# Tuning a minibinder against a Bacteroidota protein tyrosine phosphatase

The target is a protein tyrosine phosphatase from Bacteroidota, or possibly one domain of it.

Target sequence: MPTKIYWIQSFEKNARIGIMPRPRGGDWLEDEISHFKRQNVTLIVSLLENDEVGELDLRKEEVYCLQYGIGFLRFPIKDRDVPVNARGLIQTLLKHLEEGAKIVIHCRMGIGRSAIIAGAVLVSKGYKASAVLTQISEVRGLKVPDTQEQVSWLIGMETHPY

Starting binder: MELVFLESKIDKDGYRKLYYETSSGIIVVFQIIGKNILLYPKDPKKRFTKEELDQVQDVYDKIMKELQ

Structure prediction before any mutation:
Amino acid sequence: MPTKIYWIQSFEKNARIGIMPRPRGGDWLEDEISHFKRQNVTLIVSLLENDEVGELDLRKEEVYCLQYGIGFLRFPIKDRDVPVNARGLIQTLLKHLEEGAKIVIHCRMGIGRSAIIAGAVLVSKGYKASAVLTQISEVRGLKVPDTQEQVSWLIGMETHPY
Amino acid sequence: MELVFLESKIDKDGYRKLYYETSSGIIVVFQIIGKNILLYPKDPKKRFTKEELDQVQDVYDKIMKELQ
């Protein structure tokens, strides 16, 4: 079964932002990326750390994305944690959305790290953090994110946006 | 065959972009964001050979090591 993309929000020019668990690795990975291309994904963001990439056999994710014309960015965040400095990442994602990009952000499960990064993009566009987390939880079908620290980080974005 | 380095530029947003060309003329962009790389083809319609993808992976790994 191909990995499911949980689309959160649409924008102008048919831009979209979504989250998902990591794609299946190894022999399945190219087929996963091909499937994302058929869904018109234009940019994939991986929040996995190096050891997770190795464990999950995702070392070729970037070049398979390139093969299908999908932009790829790896921005490691420790599992169950918050980013140290996400300003460049969020600004980059906002710019791509303005240009009509269909962006998918993944971590291991698509629950914690992915939710707060996708959430930060929405909060930076003026949405309230609590409303964003409720929306993402409804789309994902379970409560996001993983930890209170991640909740607090996203709430803090309201008063110190990028 | 290896990727050919073409140029380095700073874009309007202050991000360094490294441009490389494959033996078949496909342009690959490595956009530096802190210690990380946004990797994308200049023309998303172009398709790489397996050999070209291996060459991109080698350059990607080299740049990632330099950013650490």

Every structure and binding effect here comes from computation, not measurement.

## Step 1: tryptophan in place of Leu38, threonine in place of Leu39

Both leucines sit on the binder's fourth strand. Leu38 rests against target Gly71, Phe72 and Leu73, while Leu39 meets Glu62 and Leu66 and hydrogen-bonds to Phe72, backbone to backbone.

Predicted affinity falls sharply, and the starting design remains the parent sequence. The variant cannot be placed reliably on the target. Tryptophan may crowd the paired strands, though either swap could be responsible.

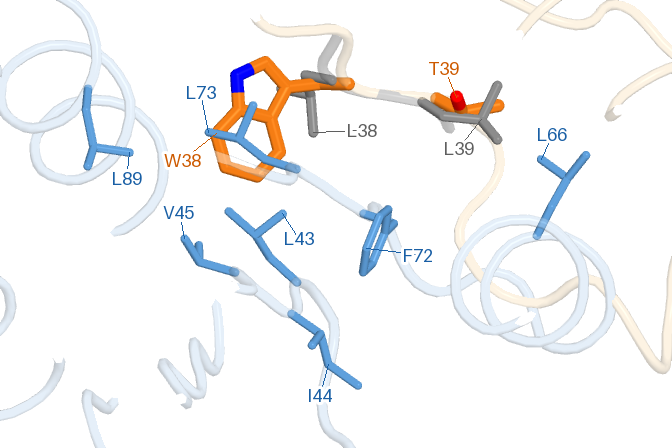
Trp38 and Thr39 laid onto the parent's pose near target Phe72 and Leu73, with old side chains gray, new ones orange and target residues blue. The close-ups each come from a single predicted structure, whose polar contacts are dashed; only those that persist from model to model count as bonds in the text.

## Step 2: serine in place of Tyr15

Tyr15, on the binder's second strand, grazes target Gly88, Gln91 and Thr92.

The variant is predicted to bind more loosely and is dropped. Serine makes no lasting contact, probably because it is too short to reach that helix.

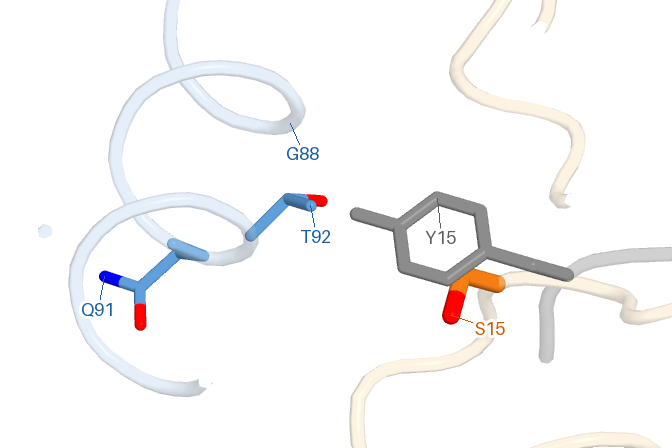
The swap to Ser15, with target Gly88, Gln91 and Thr92.

## Step 3: serine in place of Tyr40

Binder Tyr40, on the fourth strand, only brushes target Leu66 and Gly71.

With serine in place, the binder is expected to bind about as well, and the parent sequence stays. The same faint contacts persist, suggesting that the ring contributes little.

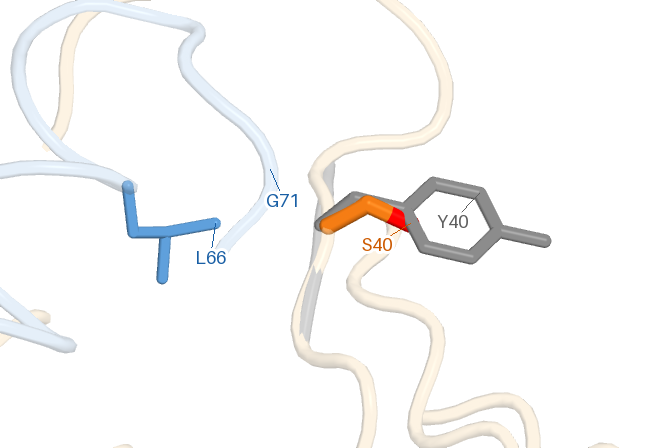
The swap to Ser40, with target Leu66 and Gly71.

## Step 4: leucine in place of Tyr15, valine in place of Phe48

Binder Tyr15 lightly touches the target helix around Gln91, and Phe48 leans from a loop onto target Leu66.

Computed affinity turns out lower, so neither swap is kept. Val48 still reaches Leu66, while Leu15 only skims Thr92. Shortening residue 15 may hurt again, but valine could share the blame.

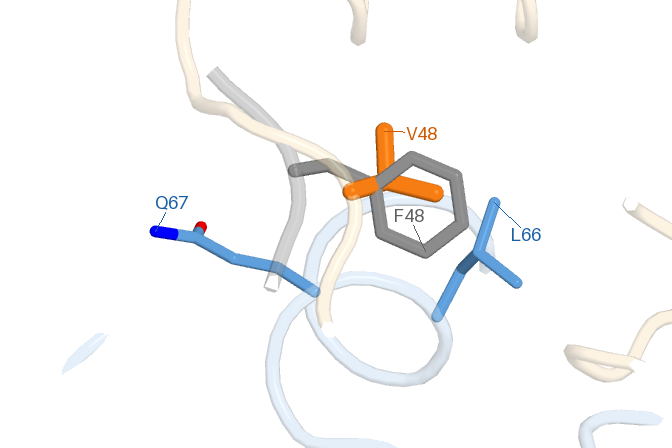
The swap to Val48, with target Leu66 and Gln67.

## Step 5: glycine in place of Asn36

Asn36, at the start of the binder's fourth strand, lies against target Arg74 and Phe75.

Relative to the parent sequence, glycine makes the predicted interaction stronger, and it is carried forward. Gly36 itself hardly touches the target, but neighboring Ile37 gains a backbone hydrogen bond to target Arg74. Removing the side chain probably lets the strands pair further.

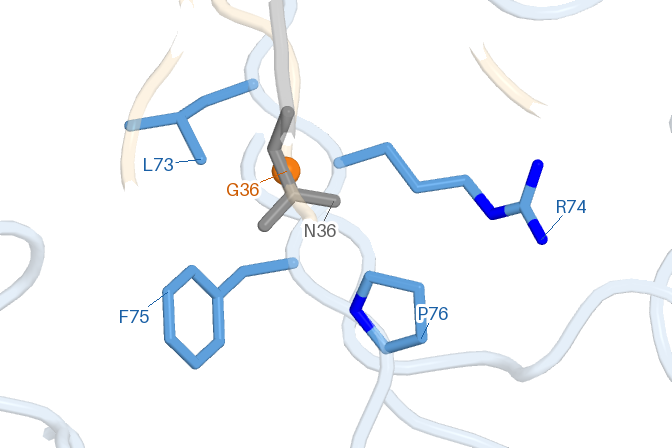
The swap to Gly36, with target Leu73 through Pro76.

## Step 6: proline in place of Lys35, lysine in place of Gln57

Binder Lys35, in a loop, grazes target Pro76. Gln57, on the binder's helix, contacts target Arg59, Lys60 and Val63 and hydrogen-bonds to Arg59's backbone.

Predicted affinity increases, and both swaps join the parent sequence. Pro35 settles against target Phe75 and Pro76, while Lys57 keeps the hydrogen bond and adds a salt bridge to Glu62. A nonpolar ring and a complementary charge both suit their surroundings, so neither earns sole credit.

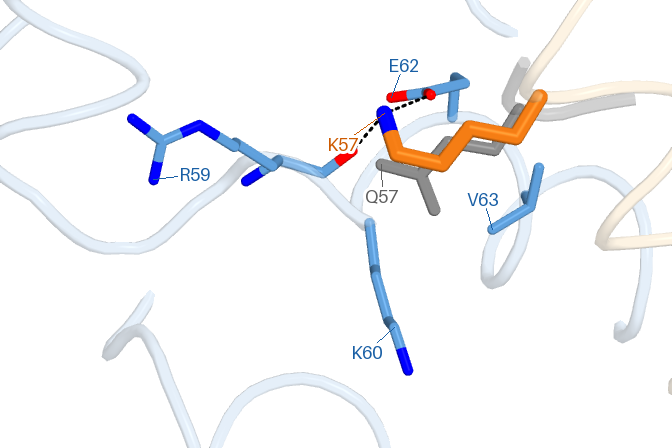
The swap to Lys57, with target Arg59, Lys60, Glu62 and Val63.

## Step 7: isoleucine in place of Leu38, tryptophan in place of Lys57

Binder Leu38 rests on target Leu73, and Lys57 links to target Glu62 and Arg59.

The variant is predicted to be far looser and is set aside. Ile38 keeps its contact. Trp57 spreads over target Arg59, Lys60, Glu62 and Val63 and hydrogen-bonds to Glu62, but loses the salt bridge and the bond to Arg59's backbone. Those losses may matter, as may isoleucine's different branching.

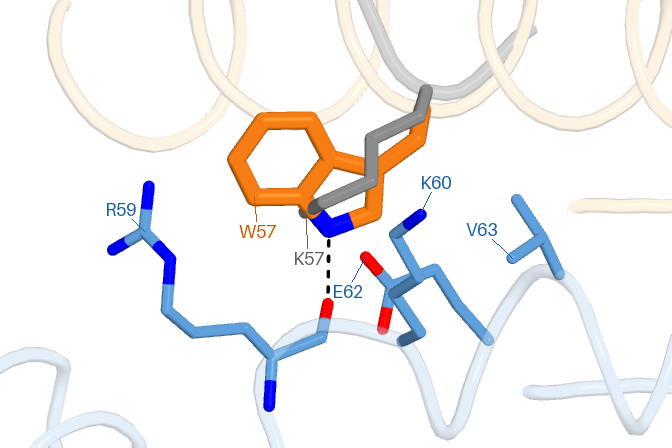
The swap to Trp57, with target Arg59, Lys60, Glu62 and Val63.

## Step 8: lysine in place of Val4, arginine in place of Tyr15

Binder Val4, on the first strand, has no regular target partner. Tyr15 now touches target Gly88 and hydrogen-bonds to Gln91.

The pair leaves predicted binding about where it was, and is not adopted. Lys4 stays clear of the target, and Arg15 preserves the Gln91 bond, suggesting that a long polar side chain suffices. Binder Asp13 loses its salt bridge to target Lys95 at no evident net cost.

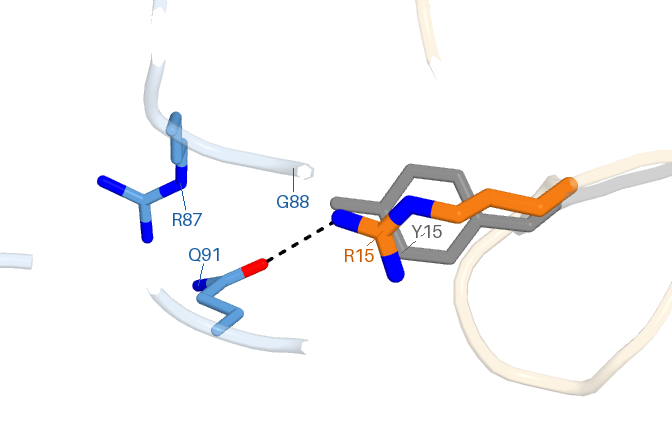
The swap to Arg15, with target Arg87, Gly88 and Gln91.

## Step 9: isoleucine in place of Val29

Val29, on the binder's third strand, makes no consistent contact with the target.

Computed affinity turns out essentially unchanged, and valine stays. Isoleucine also remains out of reach, so its extra carbon presumably adds nothing to the interface.

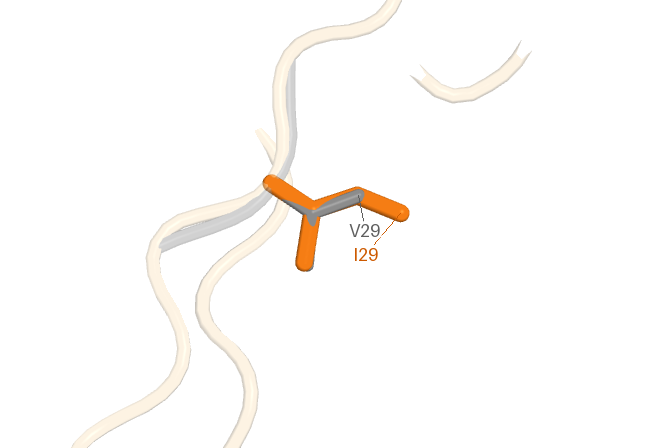
The swap to Ile29, with no target residue close enough to draw.

## Step 10: glutamate in place of Lys12, isoleucine in place of Val29

Binder Lys12, in a loop, sits near the similarly charged target Lys95. Val29 lies outside the interface.

The modelled interaction is neither stronger nor weaker, and the parent sequence stands. Neither new residue engages the target. Glu12 removes a like-charge pairing, but that repulsion was probably mild.

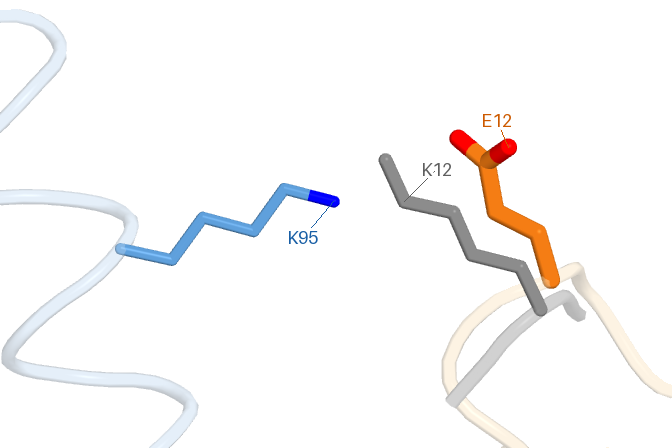
The swap to Glu12, with target Lys95.

## Step 11: valine in place of Leu39

Binder Leu39 touches target Glu62 and pairs with Phe72 through the backbone.

Predicted affinity is maintained, and the swap is not kept. Valine retains the backbone bond and contacts target Leu66 and Phe72, while binder Pro41 and Val56 lose touch with Leu66. These shifts may cancel out.

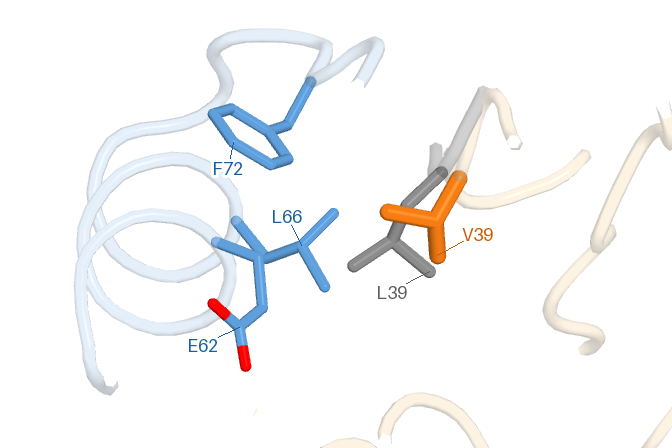
The swap to Val39, with target Glu62, Leu66 and Phe72.

## Step 12: methionine in place of Leu53, asparagine in place of Asp61

On the binder's helix, Leu53 nestles against target Val63, Leu66 and Gln67, and Asp61 sits near the negatively charged target Glu62.

This variant is expected to bind less tightly and is dropped. Asn61 removes the charge conflict, but Met53 loses Leu66. The lost hydrophobic contact may outweigh any relief, though the effects cannot be separated.

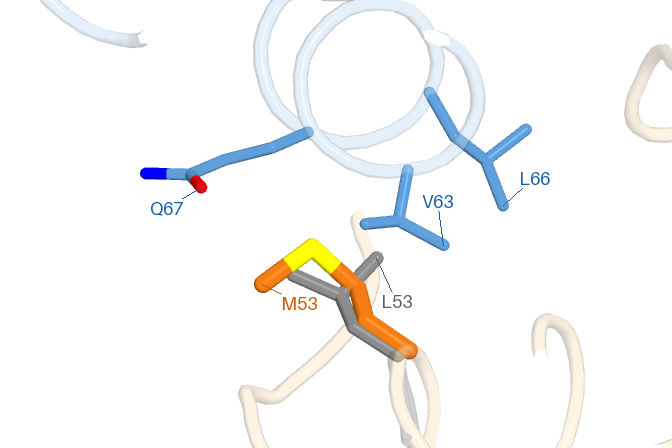
The swap to Met53, with target Val63, Leu66 and Gln67.

## Step 13: alanine in place of Asp13, leucine in place of Tyr60

Binder Asp13 forms a salt bridge from its loop to target Lys95, and Tyr60, on the helix, lies against target Glu62.

With both swaps in place, the binder is predicted to bind worse, so they are discarded. Ala13 loses contact, while Leu60 still meets Glu62. Since the bridge seemed dispensable in step 8, losing the tyrosine ring may contribute.

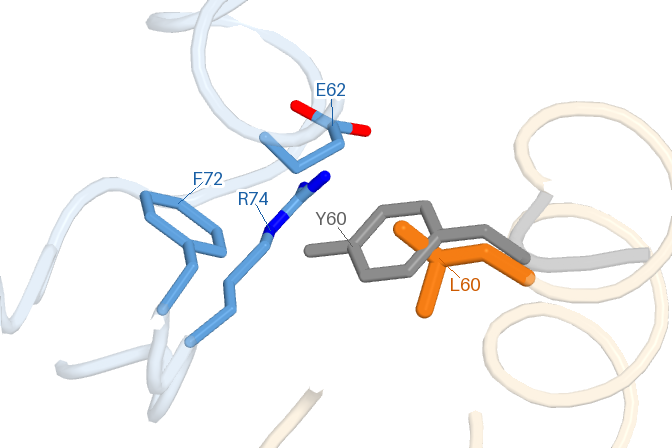
The swap to Leu60, with target Glu62, Phe72 and Arg74.

## Step 14: serine in place of Gly36

Binder Gly36 skims target Arg74, Phe75 and Pro76.

Computed affinity turns out much lower, and glycine stays. Serine hydrogen-bonds to Arg74's backbone, but binder Ile37 loses its own bond there, and Ile33 loses target Leu73 and Phe75. Even a small side chain seems to disturb this close fit.

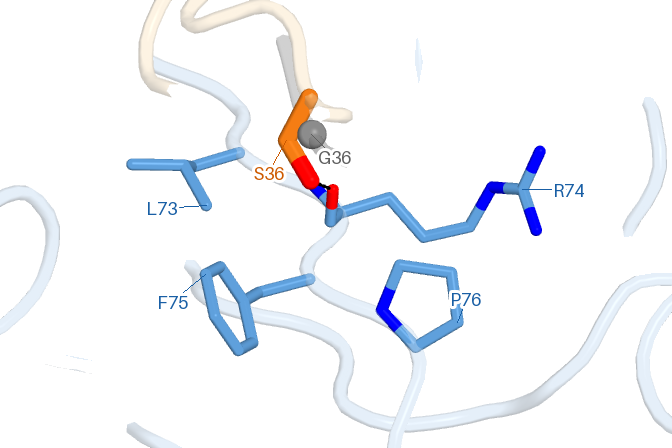
The swap to Ser36, with target Leu73 through Pro76.

## Step 15: phenylalanine in place of Gly36, tyrosine in place of Leu38

Binder Gly36 lies beside target Arg74 through Pro76, and Leu38 touches target Leu73.

The predicted interaction becomes far weaker, and neither swap survives. Phe36 covers target Phe75 and Pro76, and Tyr38 reaches Leu43 and hydrogen-bonds to His96. Yet binder Ile37's backbone bond disappears, and Ile33 and Pro35 lose Phe75. The added bulk probably wedges the strands apart.

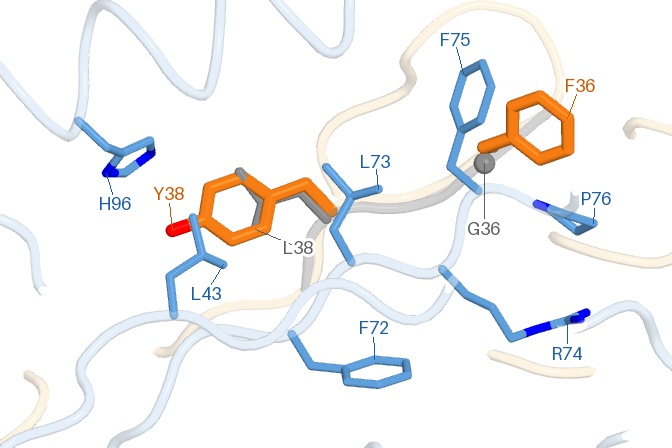
The swaps to Phe36 and Tyr38, with target Leu43, Phe72 through Pro76, and His96.

## Step 16: tryptophan in place of Val56

Val56, on the binder's helix, rests against target Leu66.

Predicted affinity drops steeply, and valine is retained. Tryptophan still touches Leu66, but binder Pro41 loses that contact and Lys57 no longer lies against target Arg59. The large ring likely crowds its neighbors.

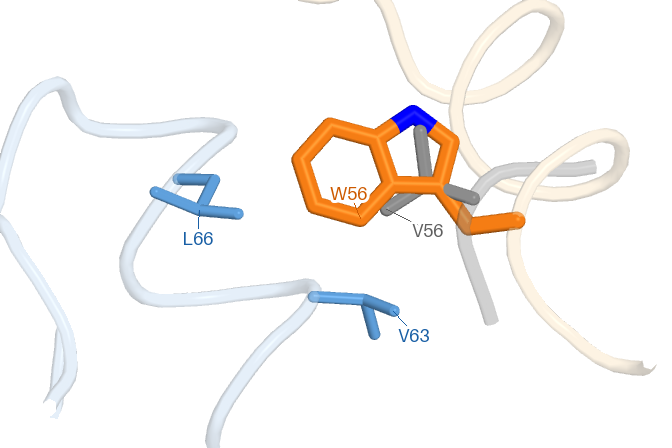
The swap to Trp56, with target Val63 and Leu66.

## Step 17: isoleucine in place of Leu53, arginine in place of Lys57

Binder Leu53 contacts target Val63, Leu66 and Gln67, while Lys57 engages target Arg59 and Glu62.

The variant is modelled as much looser and is set aside. Ile53 keeps the same partners, but Arg57 gives up both links and sits near the positive target Lys60. Misplaced charge is a plausible cause, although isoleucine also suits helices less well than leucine.

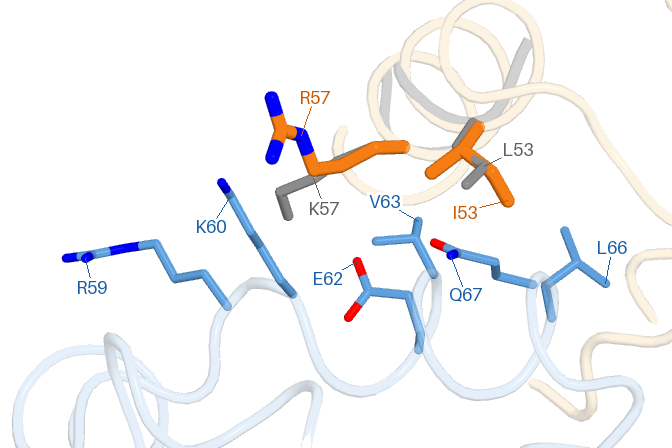
The swaps to Ile53 and Arg57, with target Arg59, Lys60, Glu62, Val63, Leu66 and Gln67.

## Step 18: lysine in place of Phe48

Binder Phe48 leans on target Leu66.

With lysine there, the binder is expected to bind about as well, and the parent sequence stays. Lys48 keeps the contact and hydrogen-bonds to Leu66's backbone, suggesting that an aromatic ring is optional.

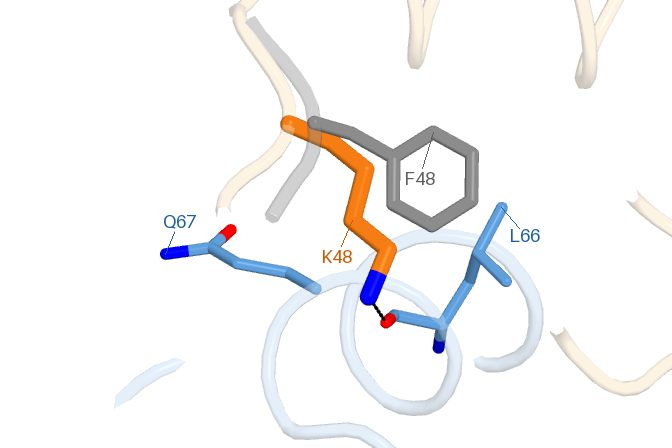
The swap to Lys48, with target Leu66 and Gln67.

## Step 19: serine in place of Gly36, methionine in place of Leu39

Binder Gly36 grazes target Arg74 through Pro76. Leu39 touches target Glu62 and pairs with Phe72.

Computed affinity turns out far lower, and both swaps are dropped. Met39 keeps leucine's contacts and adds target Leu66. Ser36 again bonds to Arg74's backbone, and binder Ile33 again loses Phe75. Serine alone was similarly costly, making it the likelier cause.

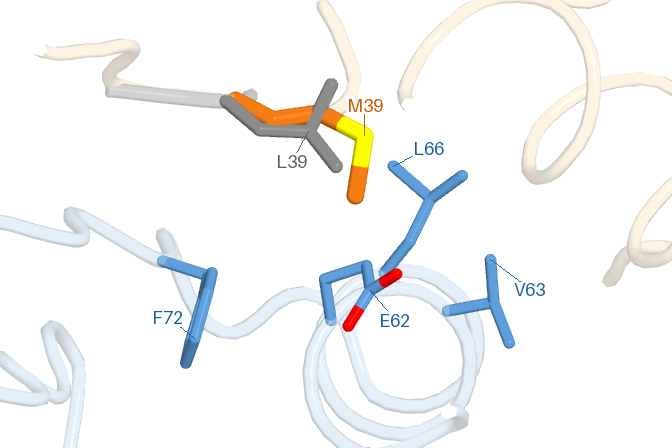
The swap to Met39, with target Glu62, Val63, Leu66 and Phe72.

## The resulting binder

The best design comes from step 6 and carries Pro35, Gly36 and Lys57. It is predicted to bind far better than the start, with a confidently modelled interface.

Final binder: MELVFLESKIDKDGYRKLYYETSSGIIVVFQIIGPGILLYPKDPKKRFTKEELDQVKDVYDKIMKELQ

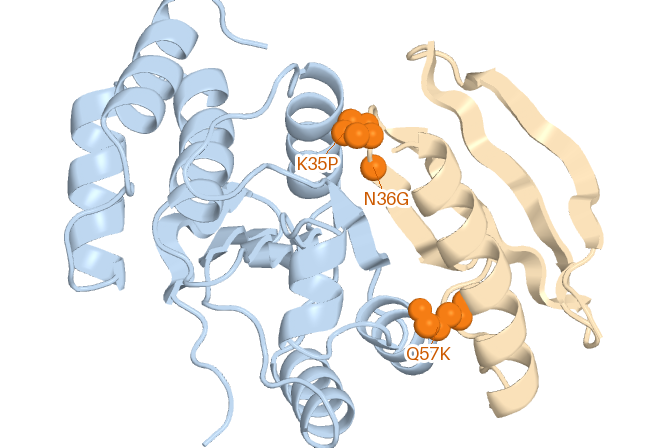
The final complex, with the target pale blue, the binder pale orange and side chains that differ from the start as orange spheres.

## What this target wants

The predictions favor close strand pairing, with the backbones of binder Ile37 and Leu39 bonded to target Arg74 and Phe72. Glycine is the best residue tried at binder position 36. Around it, nonpolar Ile33, Pro35 and Leu38 cover target Leu73, Phe75 and Pro76, while position 39 accepts leucine or valine.

On the binder's helix, they favor Leu53 and a compact Val56 against the target's Leu66 patch, with Lys57 and Tyr60 facing target Glu62. Binder position 15 appears to need a long side chain that can hydrogen-bond to the helix carrying target Gln91. Positions 4, 12, 29, 40 and 48 look more forgiving.

The predictions argue against a side chain at 36 and a bulky ring at 56. Variants with aromatics at 38, or tryptophan or arginine at 57, also fare badly, though always alongside another swap. Extra contacts seem to be a poor trade when they displace existing ones.